Engineer: The target is an MTH1187 family thiamine-binding protein from an Eubacteriaceae bacterium, possibly just one domain of it. We start from a 78-residue minibinder.

Target sequence: MAIVDMVLSGSKNAEVKKTHQEIVKENLETSGFKYIQTPMSVVVEGELDDIMAMVKKIQEEIADAGYGRVFSILRIDDRRDKKGTMEQKLNSVRSKTEKM

Starting binder: ERLVVTVDGARITVDVISPDDITVTIERDGEELELEGTERQLRENLSSMLRFNDVDNPPALQIIKDYLEEAAKALANQ

A model of the two together, with the target as the first chain:
């Protein structure tokens, strides 16, 4: 389980097909992730691999919209110390049960 | 309220409407990066925004940071 605070933007020298704000908004609305939109950034909660796949998709869409350079800041809190401990205990019990 | 700084071939504009509504625009070589946010968000990310635009100027960075803090403080006291 991860919490990712992300700024996803880009620089442009001409009119773009779709703004980076619109691109981010549309991706979040269809993502199924829990998220909080802030004035500058979005905070998303979910599985890290799934979040990073969405980030890559958004970066590609920003570039395709006509932004010549894509600007991204990601702050990742990968919550493994609590979740990993509890899930490891649960998975260990499940594994023993299944072998029995 | 507005600050304009021209440094290292970039034009940096800071537009403060309120502590929660600030826009920083960095223009360089005909390209523009524009981000809107709170004073804290912009101050925390300003170094990354400048580096993205090839601005390596610690005095300019500090001028902009001080402006953000002072402008937000002045507006909060009104």
């Amino acid at each position: 389980m991860a919490i990712v605070d992300m700024v996803l933007s880009g620089s442009k020298n001409a009119e773009v097909k779709k703004t980076h704000q619109e691109i981010v908004k549309e991706n979040l609305e269809t993502s199924g992730f829990k998220y909080i939109q802030t004035p500058m950034s979005v905070v998303v909660e979910g599985e890290l691999d799934d979040i990073m796949a969405m980030v890559k998709k958004i970066q590609e869409e920003i570039a395709d919209a006509g932004y010549g350079r894509v600007f991204s800041i990601l702050r990742i809190d990968d919550r493994r110390d609590k979740k990993g401990t509890m899930e490891q205990k649960l998975n260990s019990v499940r594994s023993k049960t299944e072998k029995m | 309220e507005r600050l304009v700084v021209t440094v290292d071939g970039a034009r940096i504009t800071v537009d403060v409407i309120s502590p929660d509504d600030i826009t920083v625009t960095i223009e360089r070589d005909g390209e523009e990066l524009e981000l809107e946010g709170t004073e804290r968000q912009l101050r925390e990310n300003l170094s990354s925004m400048l580096r993205f635009n090839d601005v390596d100027n610690p005095p300019a960075l500090q001028i902009i940071k001080d402006y953000l803090e002072e402008a937000a403080k002045a507006l909060a006291n009104q």

Where is the site?

Analyst: Mostly on the target's strands, including V7, F71, I73 and R75, and on the loop from T38 to S41. The binder meets it with its fourth strand and first helix. None of these binders has been made or tested, so every structure and outcome is computed. Each candidate is compared with the baseline, the best design so far.

Engineer: F52Y, in the binder's first helix: good idea or bad idea for binding?

Analyst: Bad idea; predicted binding drops. F52 rests against target R69, V70 and F71, with a backbone hydrogen bond to R69. With tyrosine, no reliable pose emerges. The added hydroxyl may lack room or a polar partner there.

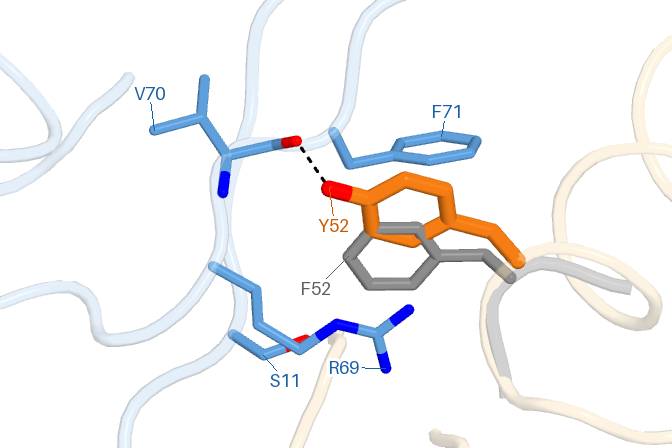
F52Y near target S11, R69, V70 and F71, with the old side chain in gray, the new in orange and target residues in blue. Only one of the repeated predictions is pictured each time, with dashes for its possible hydrogen bonds; only those that persist from model to model count as bonds in the text.

Engineer: Should the combination of E31F, L35M and E36K, all on the fourth strand, be avoided?

Analyst: Not necessarily; it's predicted to be about neutral. Position 31 trades its hydrogen bond to target S11 for packing against S11, K12, N13 and G68. Position 35 keeps target M40 and F71 but exchanges V7 for S9, while 36 still only grazes the loop. Gains and losses may cancel, and the baseline stays.

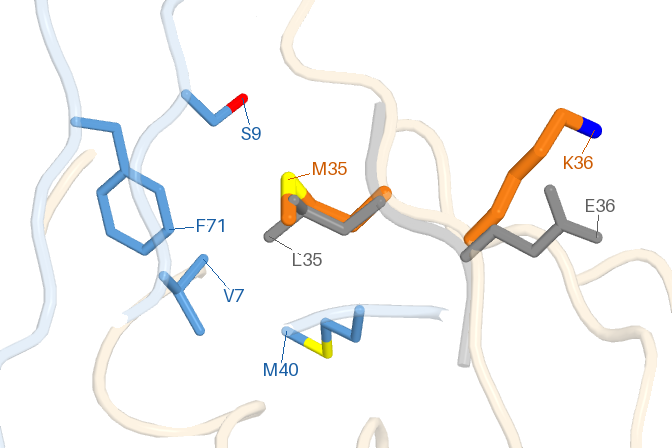
L35M and E36K, with target V7, S9, M40 and F71.

Engineer: Would the L42M candidate bind weaker than the baseline, or stronger?

Analyst: Stronger, by prediction. Both side chains sit against target M40 from the first helix, and binder L35 loses its own contact with M40. Flexible methionine may fit that nonpolar neighbor better than branched leucine, though the contacts don't show why. L42M joins the baseline.

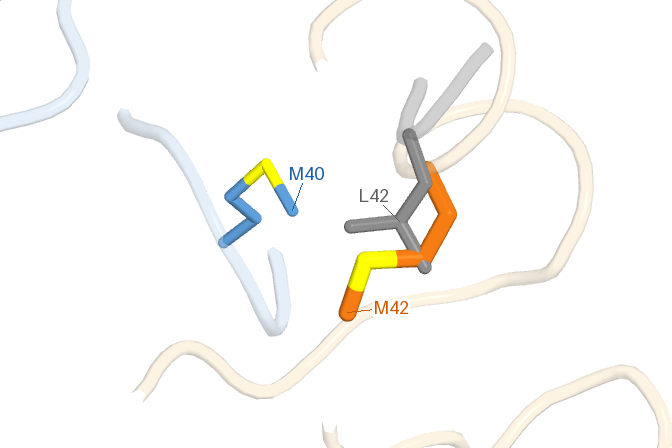
L42M beside target M40.

Engineer: Does E44R, in the same helix, retain, exceed or fall short of the baseline's binding?

Analyst: It roughly retains it in the prediction. Glutamate has no lasting contact. Arginine forms a salt bridge with target D5, lies against R75 and makes a backbone hydrogen bond with it. Repulsion between the arginines may offset those gains. The edit isn't adopted here.

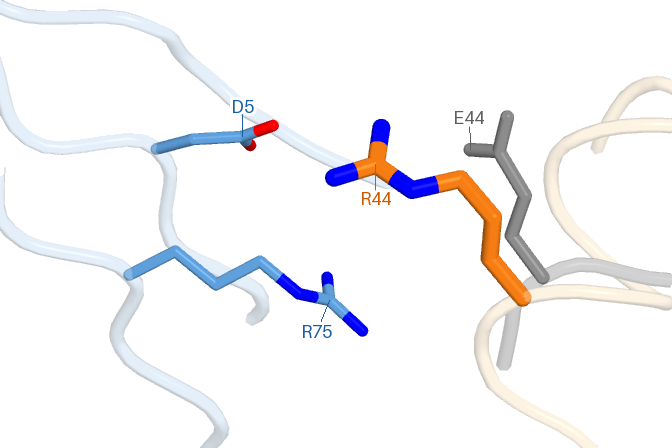
E44R with target D5 and R75.

Engineer: Is E36P good or bad for binding?

Analyst: Bad; predicted binding falls sharply. E36 only brushes target P39 and M40, yet the proline candidate has no dependable pose. Proline restricts the backbone and removes an amide hydrogen, which could disturb the strand, but the contacts offer no explanation.

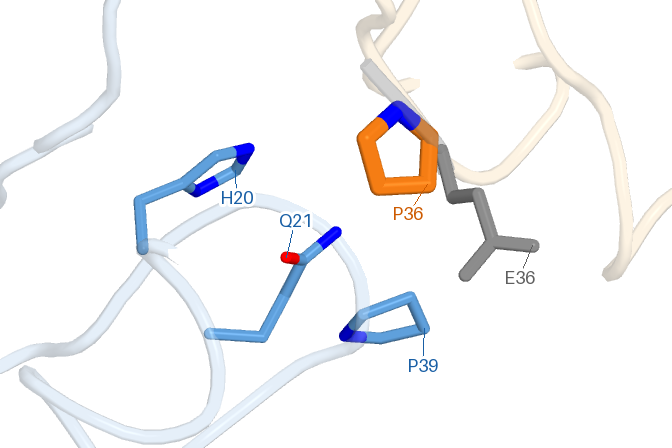
E36P laid onto the earlier design's pose, with target H20, Q21 and P39.

Engineer: Should we avoid making E31Q, E32S and E36K together?

Analyst: Yes, a large loss is predicted, and the pose becomes uncertain. In the baseline, E31 hydrogen-bonds to target S11 and E32 pairs backbone to backbone with K12. Serine could keep that pairing, but the set removes negative charge from a strand running beside a target lysine. That might matter, though no edit can be singled out.

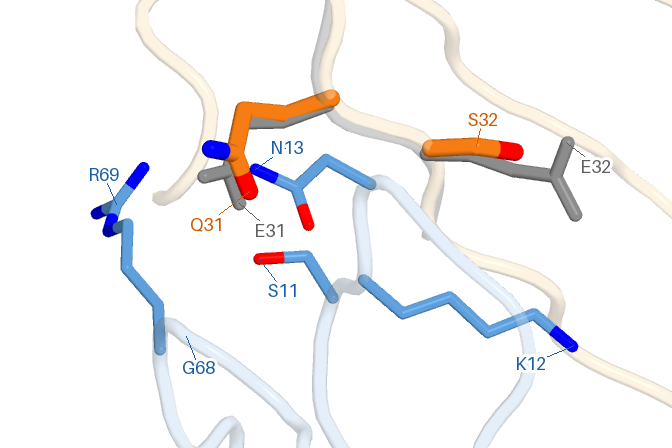
E31Q and E32S laid onto the earlier design's pose, near target S11, K12 and N13.

Engineer: With L35V, E36F and T38V on the binder, is binding weaker or stronger?

Analyst: Much weaker, most likely, with no convincing pose modelled. L35 normally reaches target V7 and F71, and the shorter valine may not. Binder E36 and T38, the latter in a loop, only skim target P39, so making them nonpolar may add little. Their separate effects are unknown.

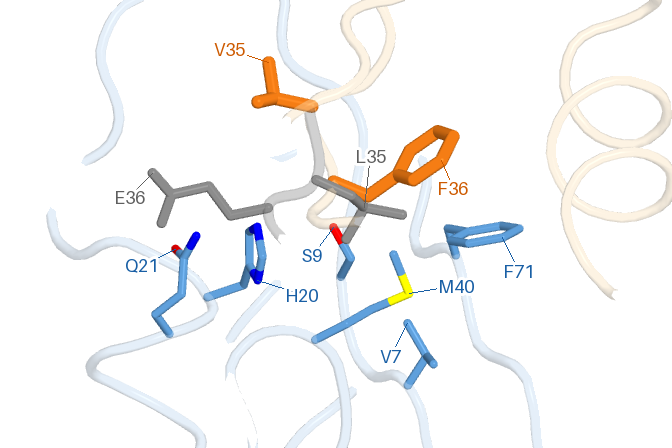
L35V and E36F laid onto the earlier design's pose, with target V7, H20, Q21, M40 and F71.

Engineer: Determine whether E32K, G37A and N45D together match the baseline.

Analyst: They fall far short in the prediction, and no placement is trustworthy. Binder N45 lies against target M40 and I73, where aspartate's charge could be costly to bury. E32K puts a positive charge near target K12, and G37A adds bulk at the edge of the target's loop. Any could contribute.

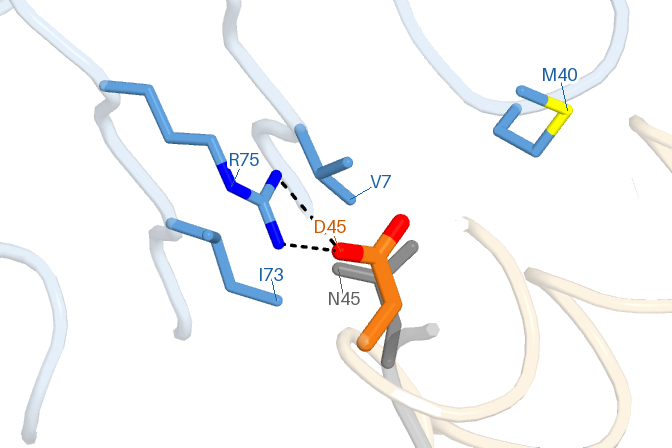
N45D with target V7, M40, I73 and R75.

Engineer: E36P, E44R and S48A as a set: good idea or bad?

Analyst: Good idea; predicted affinity rises. R44 again bridges to target D5 and lies along R75. In the first helix, A48 keeps serine's contact with target I73 but loses F71. P36 lightly touches target Q21, P39 and M40, and binder T38 now settles against P39.

Alone, E36P is strongly unfavorable and E44R neutral, so context evidently matters. Alanine favors helices and suits a nonpolar surface, but S48A is never tried alone and can't take the credit. All three enter the baseline.

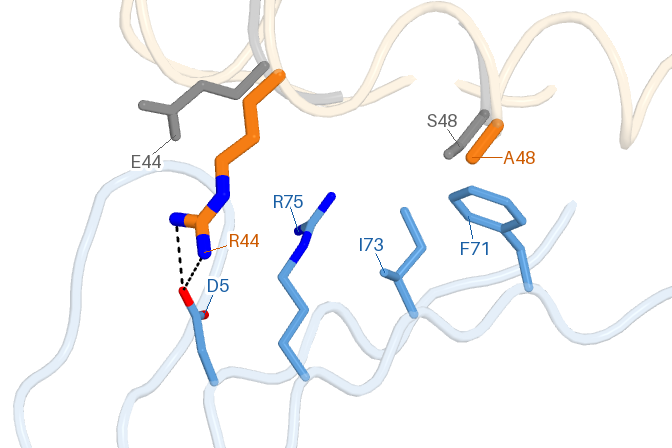
S48A and E44R with target D5, F71, I73 and R75.

Engineer: Is the combination of E31K, E32A and N45V one to avoid?

Analyst: Yes, predicted binding drops steeply, leaving no credible pose. In this baseline, N45 hydrogen-bonds to target R75 while touching M40 and I73, and valine's side chain can't make that bond. The strand also turns more positive near target K12, and E31's bond to S11 is at risk. The causes can't be separated.

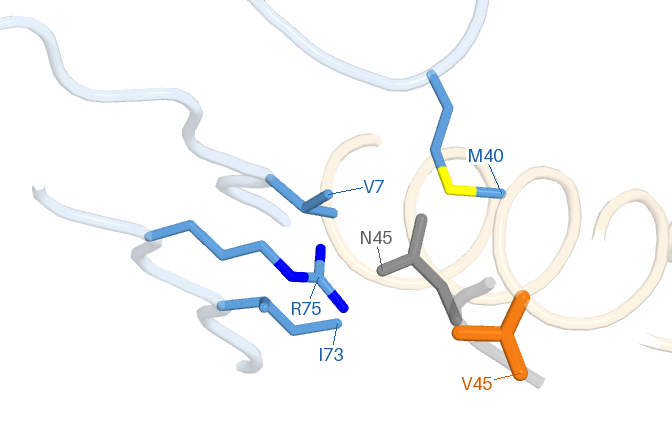
N45V laid onto the earlier design's pose, with target V7, M40, I73 and R75.

Engineer: Would I63R, in the binder's second helix, weaken or strengthen binding?

Analyst: Probably neither; the predictions are roughly equal. Neither side chain holds a contact with the target. Elsewhere, binder T38 slips off target P39, and binder Q41 loses its hydrogen bond to the backbone of target M40, at no evident cost. I63 stays.

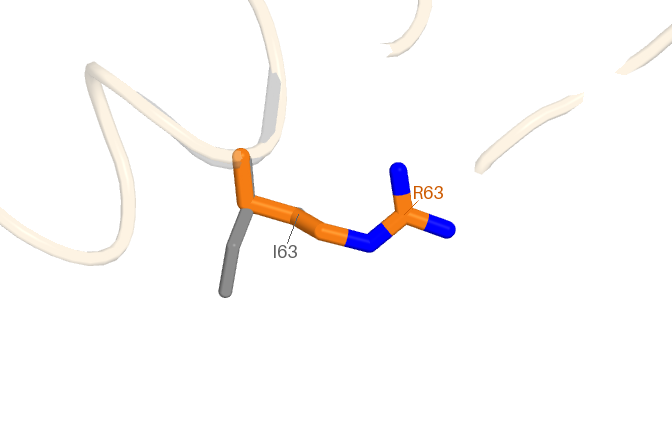
I63R, with no target residue close enough to draw.

Engineer: Do Q41L, R44Y and N45E together retain, exceed or fall short of the baseline's binding?

Analyst: They're predicted to fall far short, with the pose unresolved. Binder Q41 hydrogen-bonds to target T38 and the backbone of M40, which leucine's side chain can't do. Tyrosine can't replace R44's salt bridge to target D5, and glutamate brings charge beside target M40 and I73. Much of the helix's polar network probably goes at once.

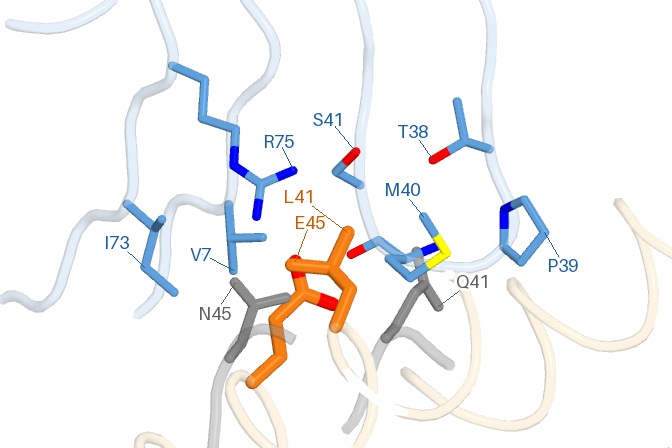
N45E and Q41L with target T38, M40, I73 and R75.

Engineer: What about binder E69R, good or bad?

Analyst: Neither, really. Predicted binding holds steady. This second-helix position stays clear of the target with either charge, which probably explains the indifference. Binder T38 loses its contact with target P39, and the baseline is unchanged.

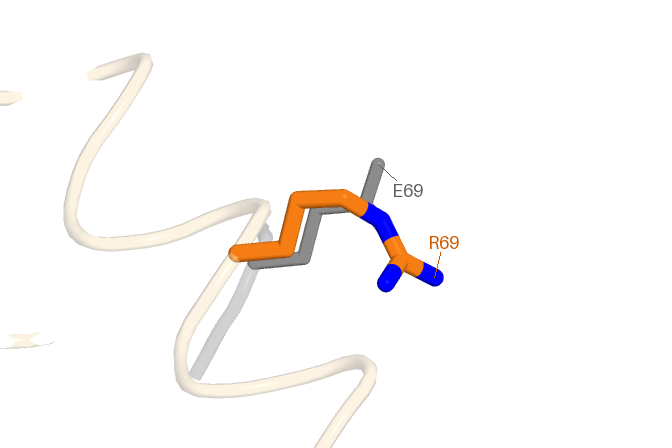
Binder E69R, with no target residue near enough to show.

Engineer: Should Q41R, in the first helix, be avoided?

Analyst: Yes, the computed loss is large, and no firm pose remains. Glutamine lies against target M40 while bonding to its backbone and to target T38. Arginine can donate hydrogen bonds too, but it is longer and charged, so the fit seems to depend on the size and neutral amide of glutamine.

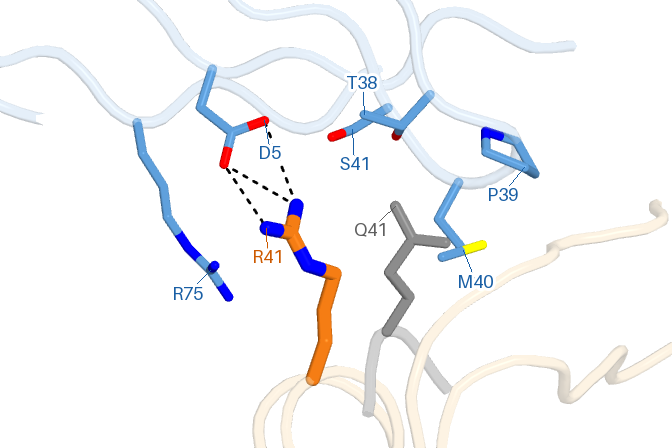
Q41R with target D5, T38, M40 and R75.

Engineer: Would the E31H candidate bind weaker or stronger?

Analyst: Much weaker, the prediction says. The hydrogen bond to target S11 gives way to a contact with N13. Losing that bond may not be the whole story, since the E31F combination also loses it and holds level. Phenylalanine's broader packing, or its companion edits, may compensate in a way histidine doesn't.

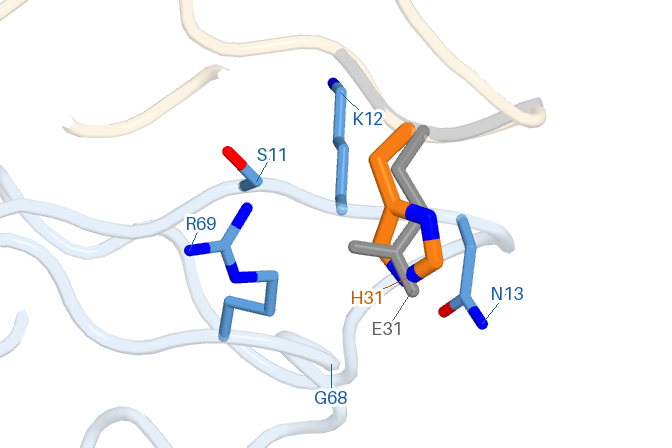
E31H with target S11, K12 and N13.

Engineer: Does F52Y, made on the current baseline, retain its binding?

Analyst: It falls far short in the prediction, again without a reliable pose. F52 still sits against target R69, V70 and F71. The same edit doing poorly on both backgrounds suggests that this spot wants a ring without the hydroxyl.

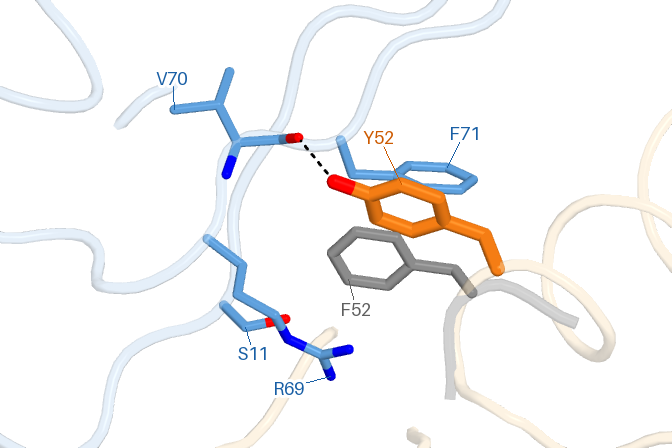
F52Y with target S11, R69, V70 and F71.

Engineer: Q41F: good idea or bad idea?

Analyst: Bad idea; expected binding drops a long way, and the placement is uncertain. A ring could in principle lie against target M40, but it can't supply glutamine's hydrogen bonds to the loop. As with arginine, the extra bulk may also fit poorly.

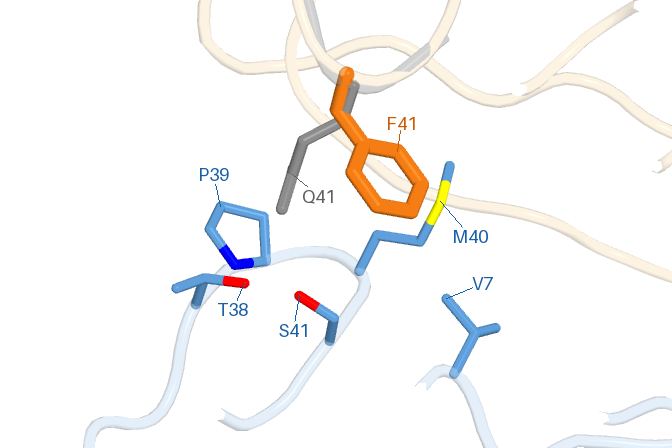
Q41F laid onto the earlier design's pose, with target T38, P39, M40 and S41.

Engineer: Should we steer clear of L33M, Q41W and M42Q together?

Analyst: Yes, they bring a large predicted drop and no settled pose. Binder L33 normally touches target F71, while Q41 and M42 both meet M40. Tryptophan is another bulky replacement for Q41, and M42Q makes a nonpolar contact polar. Both are plausible causes, and L33M can't be judged separately.

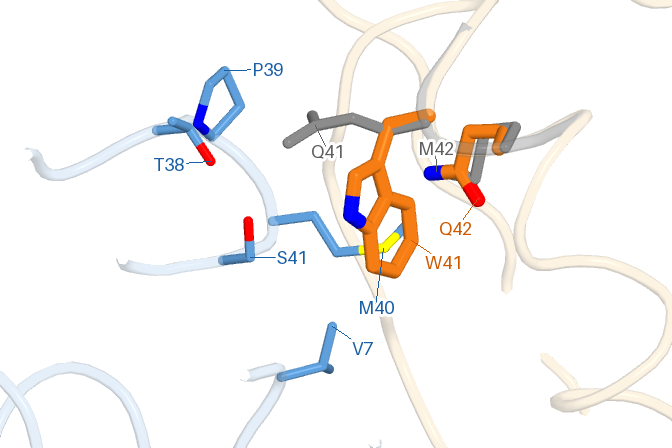
Q41W and M42Q laid onto the earlier design's pose, with target T38, P39, M40 and S41.

Engineer: Would N53M, in the first helix, bind weaker than the baseline, or stronger?

Analyst: Far stronger, by prediction. Asparagine has no consistent contact, and methionine only grazes target S11. But binder E31 now nestles against S11 and K12, and F52 gains S11, while R44 loses its backbone bond to target R75 and A48 leaves I73. Methionine may act indirectly, seating its neighbors more closely around S11. It joins the baseline.

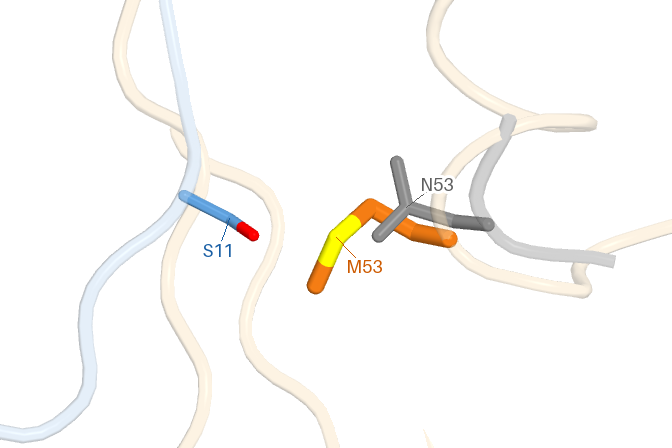
N53M beside target S11.

Engineer: Which design comes out best overall?

Analyst: That one, carrying E36P, L42M, E44R, S48A and N53M. It is predicted to bind far better than the start, with a confidently modelled interface.

Final binder: ERLVVTVDGARITVDVISPDDITVTIERDGEELELPGTERQMRRNLSAMLRFMDVDNPPALQIIKDYLEEAAKALANQ

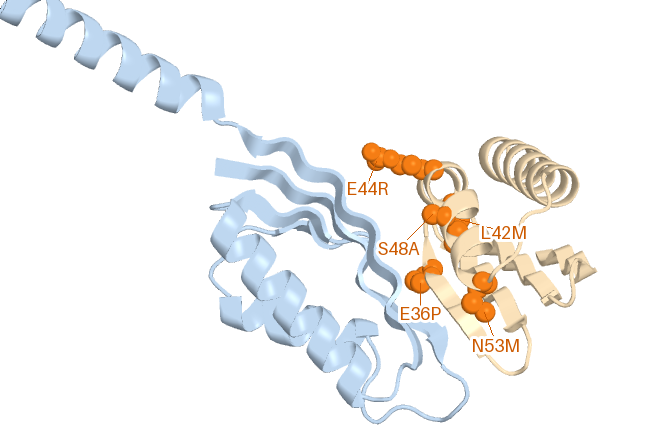
The final complex, with the target in pale blue, the binder in pale orange and side chains that differ from the start as orange spheres.

Engineer: So what does this target want from a binder?

Analyst: The predictions favor nonpolar cover for target F71, supplied by binder L33, L35, A48, M49 and F52, with methionine at 42 against target M40. Around that, they favor well-fitted polar groups: binder Q41 bonding to target T38, S41 and the M40 backbone, N45 to R75, and E31 to S11, while E32's backbone pairs with K12. Methionine at 53 gives a large predicted gain despite little direct contact. R44's salt bridge to target D5 and proline at 36 are favored only together with A48.

They disfavor tyrosine at 52, histidine at 31, and arginine or phenylalanine at 41. Replacing N45 or E32 also looks risky, though that evidence comes only from combined edits. Arginine at binder position 63 or 69, away from the interface, offers no predicted gain.